The starting design was a 68-residue minibinder with three helices, modelled against a bacterial Na+-translocating membrane potential-generating system MpsC domain-containing protein.

Target: MHDLVYQSNLNEEKYKLTNKQRKQLQHEIKIYVEKYFKSKLGNAADYCKVIIWNDLLVIRAEKLLTQVEKYIIQTQTQTPTGCDRVKEVRMQVAKQHSIDNLTYFEEKLGAKCIHLSYDVNPSEDFWVQVMVFDHVLIDL

Starting binder: SEADRREFDQLLERLEILYRTAPPDSEERFEVEMRIYELLKRDSPDPADRREMREAMARARREFEARR

Backbone model:
């Protein structure tokens, strides 16, 4: 009887983050993602925000465009526009990021990702990724 | 031109690969970026835009050469 209650509490705590752990993981994931983009593009995202909420991990990064991409957007105004062309490039970069880093996110959160989506907005210069996990990460 | 458009398309395909696979200071990435600037400059009717691109190219070359 006592052992069953103890095991139940340990299992529940094992799979859920405290608020302190959540904040620490958000910071660690932020640093990881900034380093990843610096290593690939030469630009660390200065405005990377990471949110762990319920069964979600949300990552938003801004100011990722290279200077040549900015000039493509600025100068190529006829269809397909420079914005369209840069989006095609950046969607492939985002796809590679999702492949490269899936295991990192799963190991960091102790959960399996069951859905992943991302988008890039070149005109506003941001990337966003949403990952859904197989259990609730935090009870907020 | 049509030839320039085809070259621009090929350069963007190569740039996409390089953004995924190469360090930002690689020589090939630098050469692809410089060729893209040249095509954009040649296609631009506005002298101010051409000047900005020449200055961006010069700055990029200085930064690349500073890394050896």
């Amino acid at each position: 009887m006592h052992d069953l209650v103890y095991q139940s509490n340990l299992n529940e705590e094992k799979y859920k983050l405290t608020n302190k752990q959540r904040k620490q993981l958000q910071h660690e994931i932020k640093i990881y993602v900034e380093k990843y983009f610096k290593s690939k593009l030469g630009n660390a995202a200065d405005y990377c925000k990471v949110i762990i909420w319920n069964d979600l991990l949300v990552i938003r990064a801004e100011k990722l465009l290279t200077q040549v991409e900015k000039y493509i957007i600025q100068t190529q105004t006829q269809t397909p526009t420079g914005c369209d062309r840069v989006k095609e490039v950046r969607m492939q970069v985002a796809k590679q990021h999702s492949i490269d880093n899936l295991t990192y996110f799963e190991e960091k959160l102790g959960a399996k990702c069951i859905h992943l989506s991302y988008d890039v907005n070149p005109s506003e210069d941001f990337w966003v990724q949403v990952m859904v996990f197989d259990h609730v990460l935090i009870d907020l | 031109s049509e030839a320039d458009r085809r070259e621009f398309d090929q350069l963007l395909e190569r740039l996409e690969i390089l953004y995924r696979t190469a360090p930002p200071d690689s020589e090939e990435r630098f050469e692809v970026e410089m060729r893209i600037y040249e095509l954009l400059k040649r296609d631009s009717p506005d002298p101010a835009d051409r000047r900005e691109m020449r200055e961006a190219m010069a700055r990029a070359r200085r930064e690349f050469e500073a890394r050896r």

The binder's first helix lay along the target's Arg85, Val89 and Val93, with its own Tyr19 reaching across to the target's Leu41 and Thr66. The second helix covered the target's Val68 and Ile72, and the third rested against the target's Tyr71.

All structures here were computed, and each edit's effect was inferred from predictions rather than measured. Every step edited the binder's best version so far, called the template.

## Step 1: Position 53

Leucine in place of Met53 was predicted to be highly beneficial for binding. Both side chains lay against the target's Tyr71, but leucine is less flexible and may have made a steadier seat for the ring. The binder's Tyr19 and Glu52 also gained hydrogen bonds to the target's Glu69 and Tyr71, respectively. This became the template.

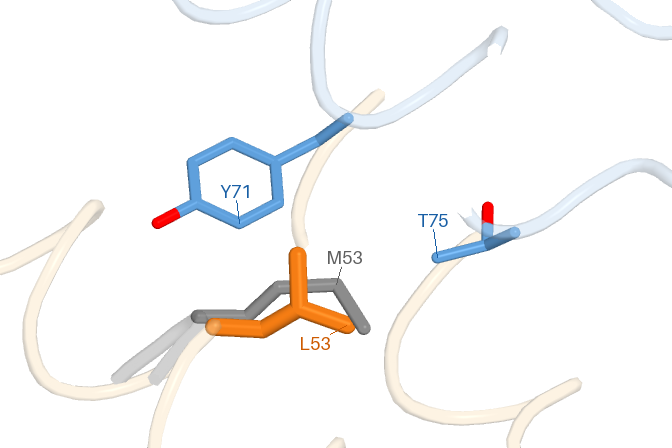
Leucine in place of Met53 near the target's Tyr71 and Thr75, with the old side chain gray, the new one orange and target residues blue. Only one of the repeated predictions is pictured each time, with dashes for its possible hydrogen bonds; a bond that most other predictions lack is treated as absent in the text.

## Step 2: Position 20

With asparagine in place of Arg20, predicted binding worsened. Either residue made a backbone hydrogen bond to the target's Lys40 and touched its Gln96, so the contacts did not explain the decline. Arginine stayed.

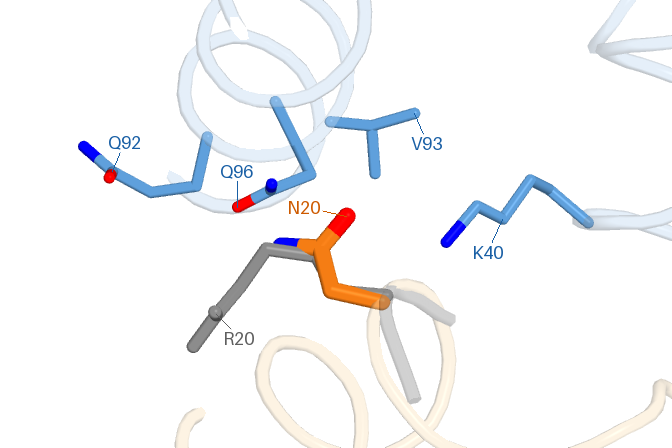
Asparagine in place of Arg20, with the target's Lys40, Gln92, Val93 and Gln96.

## Step 3: Positions 16 and 52

The form with glutamine in place of both Glu16 and Glu52 was predicted to grip the target more tightly. Position 16 still lay against the target's Val89 and Gln92, while position 52 moved its hydrogen bond from the target's Tyr71 to Gln74. The binder's Arg20 also gained a hydrogen bond to the target's Gln96. Shedding negative charge may have helped, though neither edit could be credited alone. Both entered the template.

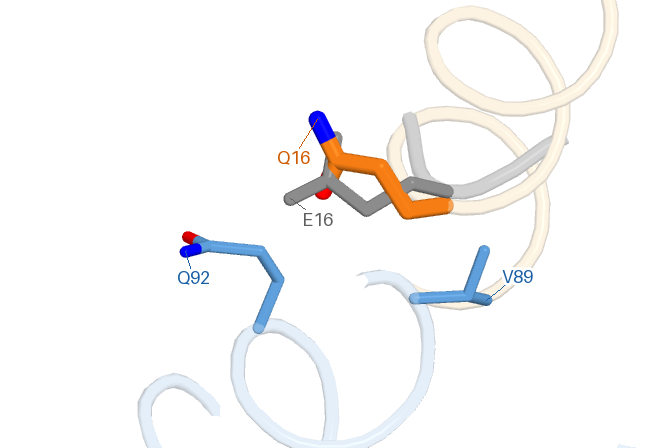
Glutamine in place of Glu16, beside the target's Val89 and Gln92.

## Step 4: Position 53

With lysine in place of Leu53, modelled binding was severely impaired. Lysine still reached the target's Tyr71, but the binder's Asp43 lost its hydrogen bond to the target's Gln76. A flexible, charged chain was probably a poor substitute for leucine's compact hydrocarbon. The template kept leucine.

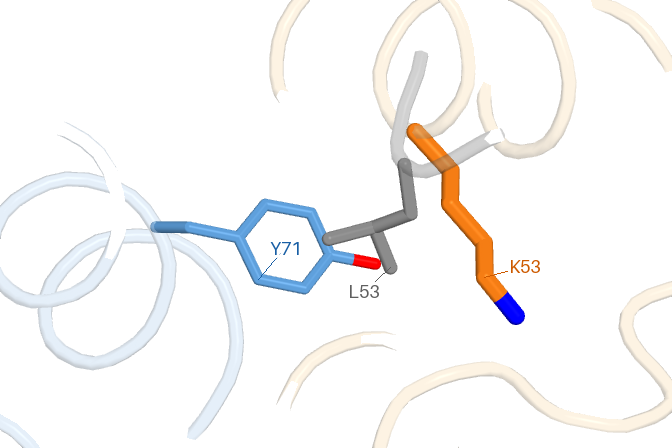
Lysine in place of Leu53, next to the target's Tyr71.

## Step 5: Positions 8 and 52

Two edits came together, isoleucine in place of Phe8 and methionine in place of Gln52, and the predicted outcome was a steep decline. Phenylalanine had touched the target's Ile72 and Arg85, whereas isoleucine reached only Ile72. Methionine traded a hydrogen bond to the target's Gln74 for packing against that residue and Tyr71. Contacts also shifted along the binder's first helix. Either edit could have been responsible, and neither was kept.

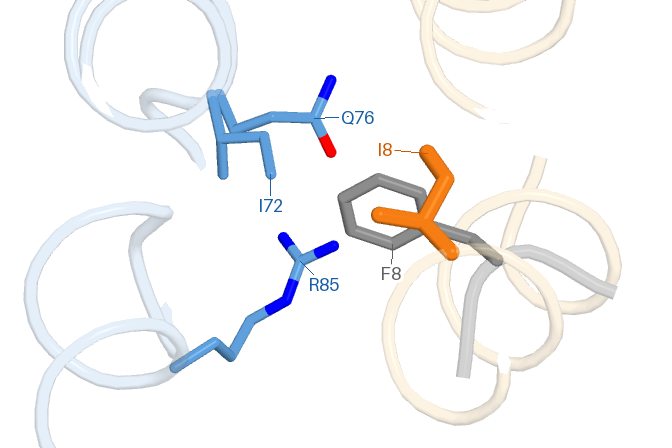
Isoleucine in place of Phe8, with the target's Ile72, Gln76 and Arg85.

## Step 6: Positions 12 and 40

After valine in place of Leu12 and glutamine in place of Leu40, predicted binding deteriorated sharply, leaving no reliable bound arrangement. Leu12 had covered the target's Arg85 and Val89, and Leu40 its Tyr71, Ile72 and Gln76. Shrinking one leucine and making the other polar plausibly weakened the hydrophobic contact, in unknown shares. Both leucines stayed.

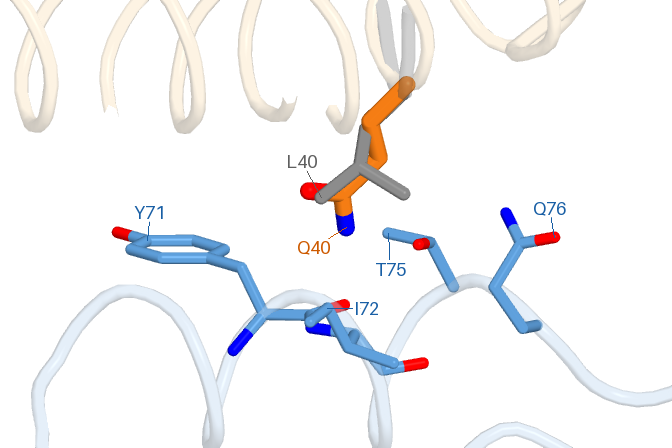
Glutamine in place of Leu40, overlaid on the earlier pose by the target's Tyr71, Ile72, Thr75 and Gln76.

## Step 7: Position 37

Histidine in place of Tyr37 was predicted to be highly detrimental, and the binder could not be placed with confidence. Tyrosine had packed against the target's Val68 and Tyr71 and hydrogen-bonded to the Val68 backbone. The smaller, more polar histidine probably could not do both jobs, and it was dropped.

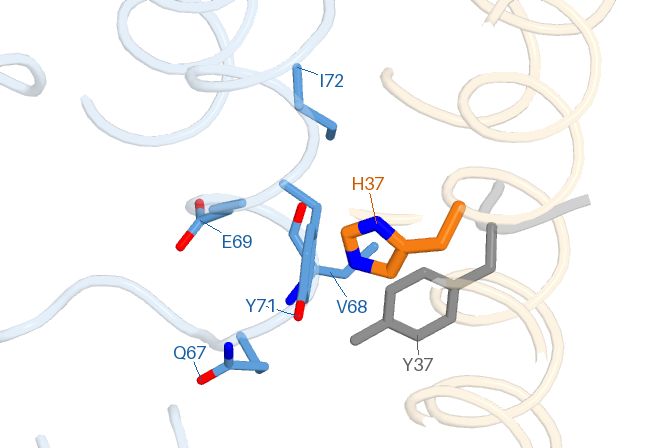
Histidine in place of Tyr37, overlaid on the earlier pose near the target's Val68 and Tyr71.

## Step 8: Position 19

Modelled binding worsened greatly with methionine in place of Tyr19. Tyrosine had touched the target's Leu41, Thr66, Glu69, Val89 and Val93, and hydrogen-bonded to Thr66. Methionine, with neither ring nor hydroxyl, met only the target's Arg90 and Val93. It apparently could not bridge the site, so tyrosine remained.

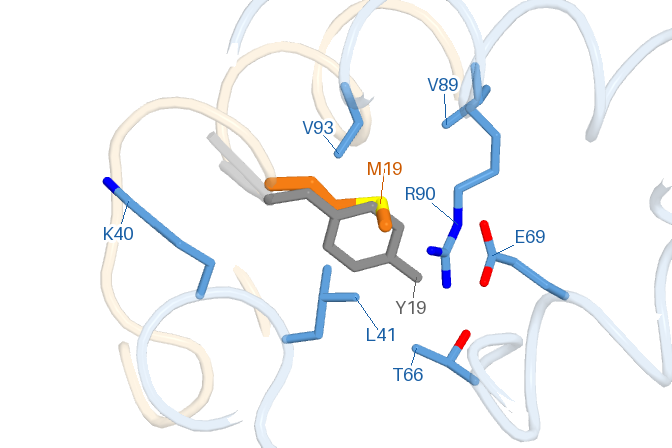
Methionine in place of Tyr19, among the target's Leu41, Thr66, Glu69, Val89, Arg90 and Val93.

## Step 9: Positions 19 and 37

The form with phenylalanine in place of Tyr19 and aspartate in place of Tyr37 was expected to grip far less tightly, and its position on the target was uncertain. Phenylalanine lacked the hydroxyl that had bonded to the target's Thr66, while aspartate replaced the ring beside the target's Val68 and Tyr71 with a short, charged group. The pair was discarded without showing whether phenylalanine alone would be tolerated.

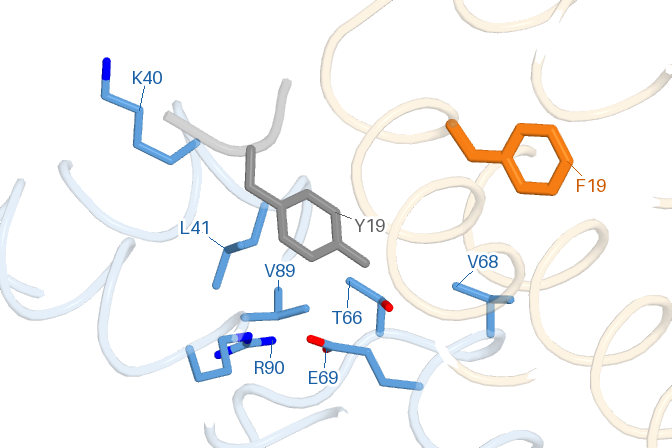
Phenylalanine in place of Tyr19, overlaid on the earlier pose near the target's Leu41, Thr66 and Glu69.

## Step 10: Position 20

With leucine in place of Arg20, predicted binding was preserved. Leucine kept the backbone hydrogen bond to the target's Lys40 and the packing on its Val93 and Gln96, but gave up the Gln92 contact and the hydrogen bond to Gln96. Arginine's charge thus seemed dispensable. Without a gain, the template was unchanged.

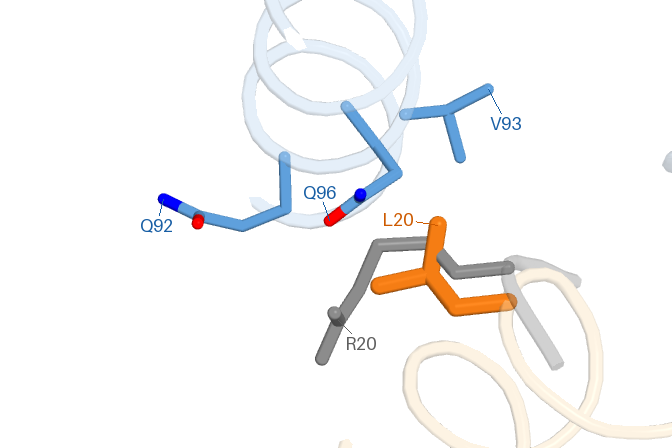
Leucine in place of Arg20, beside the target's Gln92, Val93 and Gln96.

## Step 11: Position 33

The next edit was phenylalanine in place of Glu33, and the computed outcome was a large decline, with no dependable model of the complex. Glutamate had rested against the target's Val68. A ring might seem a natural partner for valine, but it may have been too bulky here. Glutamate stayed.

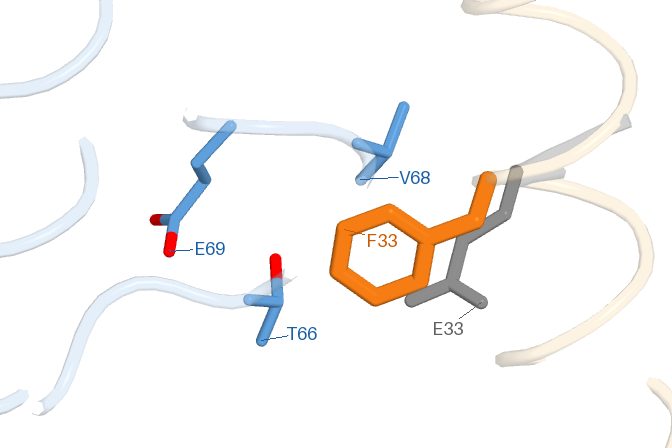
Phenylalanine in place of Glu33, overlaid on the earlier pose by the target's Thr66, Val68 and Glu69.

## Step 12: Position 53

Predicted binding deteriorated badly after proline in place of Leu53. Proline still touched the target's Tyr71, but the binder's Ala56 no longer did, and its Asp43 lost the hydrogen bond to the target's Gln76. Lacking a backbone NH, proline probably distorted the third helix. It was not kept.

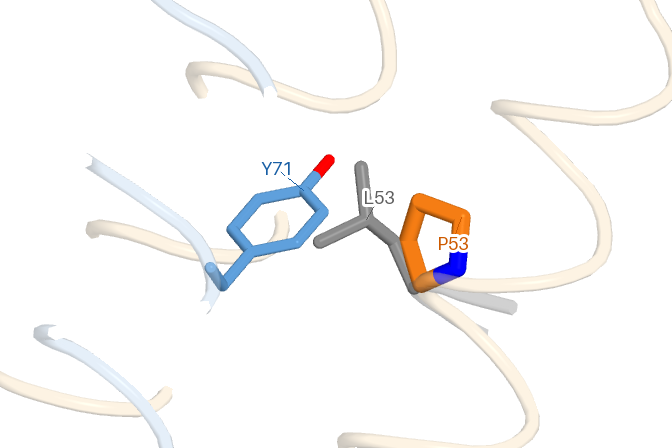
Proline in place of Leu53, next to the target's Tyr71.

## Step 13: Position 49

Methionine in place of Asp49 was predicted to be beneficial. Aspartate had only grazed the target's Gln74, whereas methionine settled against its Tyr71, Gln74 and Thr75. The longer, nonpolar chain seemed to extend the interface enough to outweigh a lost hydrogen bond between the binder's Gln52 and the target's Gln74. This became the template.

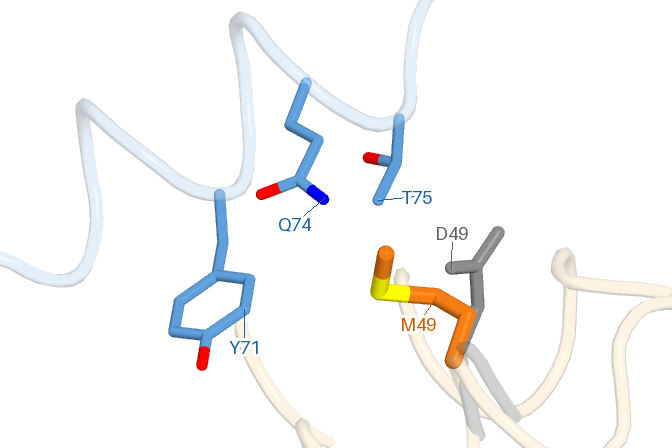
Methionine in place of Asp49, with the target's Tyr71, Gln74 and Thr75.

## Step 14: Position 52

With glutamate in place of Gln52, restoring the original residue, modelled binding held. Glutamine now only brushed the target's Tyr71 and Gln74, while glutamate packed on Tyr71 and hydrogen-bonded to it. That bond brought no clear gain, perhaps because water competes for such partners at an interface's edge. Glutamine stayed.

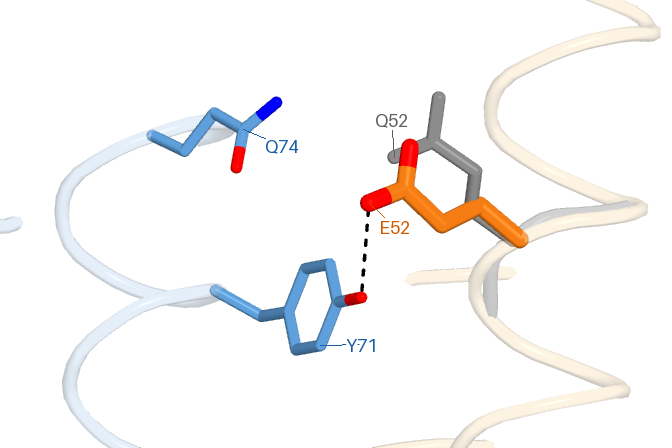
Glutamate in place of Gln52, near the target's Tyr71 and Gln74.

## Step 15: Position 20

The form with histidine in place of Arg20 was predicted to grip about as tightly. Of arginine's target partners, Lys40, Gln92, Val93 and Gln96, histidine touched only the last. The binder's Tyr19 also switched its hydrogen bond from the target's Thr66 to Glu69. Arginine's extra contacts apparently counted for little, though it remained in the template.

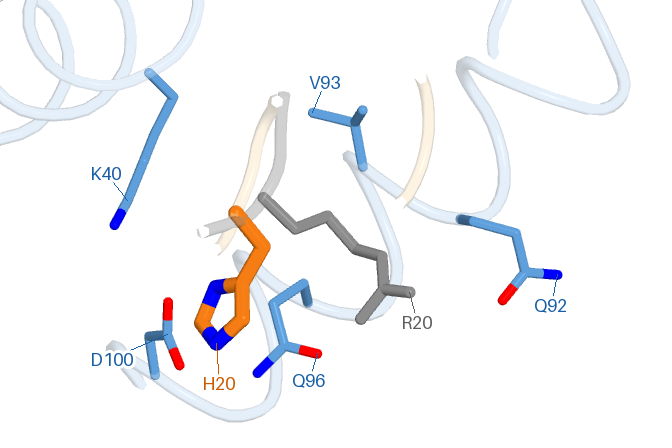
Histidine in place of Arg20, with the target's Lys40, Gln92, Val93 and Gln96.

## Step 16: Position 8

With tyrosine in place of Phe8, computed binding was preserved. Phenylalanine had packed on the target's Ile72 and Arg85, while tyrosine only skimmed those two and Gln76. Keeping an aromatic ring may have been enough despite the lighter contact. The template retained phenylalanine.

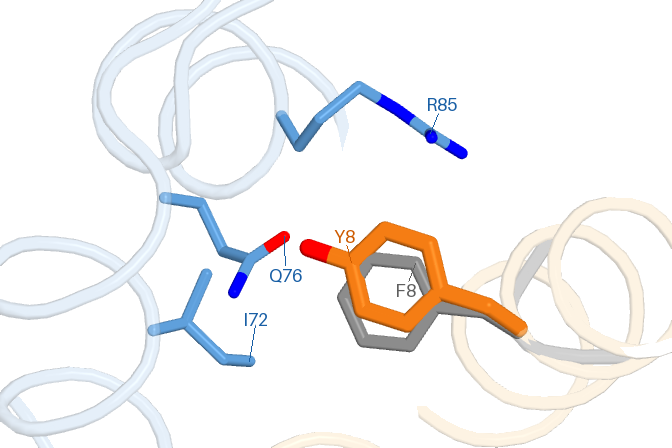
Tyrosine in place of Phe8, near the target's Ile72, Gln76 and Arg85.

## Step 17: Position 20

Leucine in place of Arg20 was tried again, now alongside Met49, and the predicted outcome was essentially no change. As before, leucine kept the backbone bond to the target's Lys40 and lay against its Val93 and Gln96, so nonpolar packing seemed sufficient. Arginine stayed.

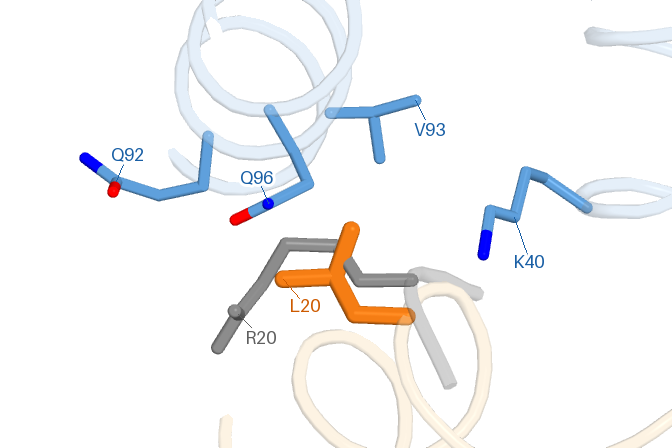
Leucine in place of Arg20, with the target's Lys40, Gln92, Val93 and Gln96.

## Step 18: Positions 15 and 53

After valine in place of Leu15 and arginine in place of Leu53, predicted binding deteriorated steeply, and no trustworthy pose emerged. Leu15 had made only slight contact with the target's Val68, while Leu53 had supported its Tyr71. A positive charge at 53 echoed the lysine result, but valine, which suits helices poorly, could also have contributed. Neither was kept.

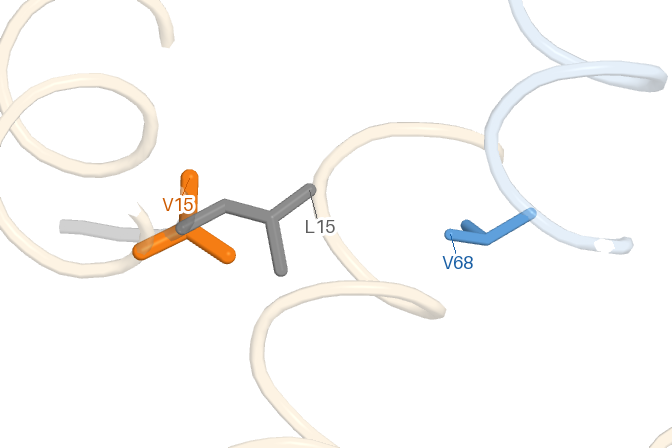
Valine in place of Leu15, overlaid on the earlier pose beside the target's Val68.

## Step 19: Position 8

Lysine in place of Phe8 was predicted to be detrimental. It exchanged packing on the target's Ile72 and Arg85 for a hydrogen bond to its Gln76, while the binder's Asp43 lost its own bond to Gln76. Losing the ring and adding positive charge near an arginine may both have hurt. Phenylalanine stayed.

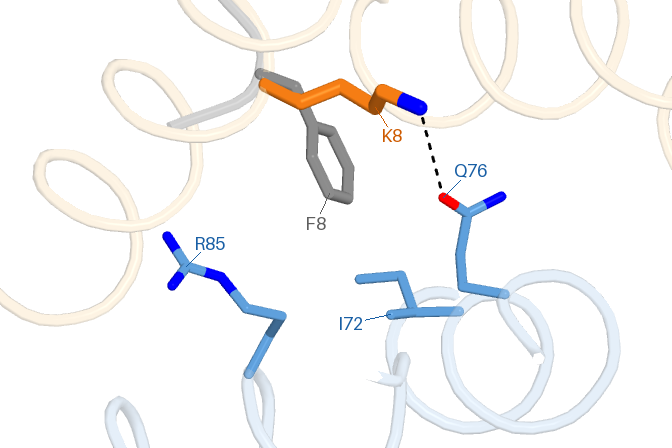
Lysine in place of Phe8, with the target's Ile72, Gln76 and Arg85.

## What this target wants

The best design came from step 13 and carried Gln16, Met49, Gln52 and Leu53. It was predicted to bind far better than the start, with a confidently modelled interface.

Final binder: SEADRREFDQLLERLQILYRTAPPDSEERFEVEMRIYELLKRDSPDPAMRRQLREAMARARREFEARR

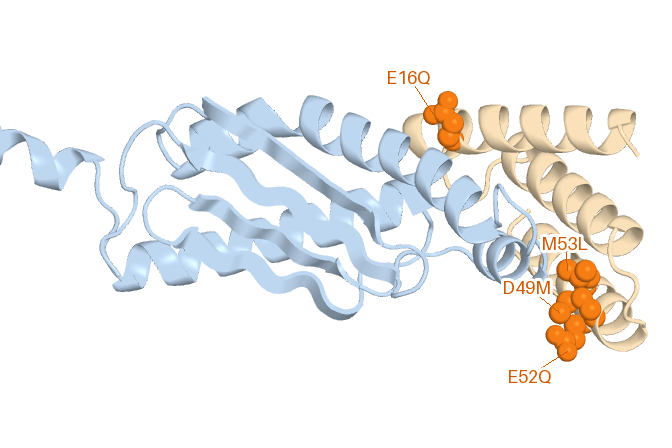
The final complex, with the target pale blue, the binder pale orange and side chains that differ from the start as orange spheres.

The predictions favored nonpolar cover around the target's Tyr71, from leucine at binder position 53 and methionine at 49. They also favored two binder tyrosines that combined packing with hydrogen bonding: Tyr19 between the target's Leu41, Thr66 and Val89, and Tyr37 against its Val68 and Tyr71. Binder position 8 preferred an aromatic ring near the target's Ile72 and Arg85. The binder's Leu12 and Leu40 looked worth keeping, though they were only changed together.

Other binder positions were more forgiving. Position 20 accepted arginine, leucine or histidine, though not asparagine, and 52 took glutamine or glutamate. The predictions argued against lysine at 8 or 53, proline at 53, phenylalanine at 33, and smaller replacements for either tyrosine.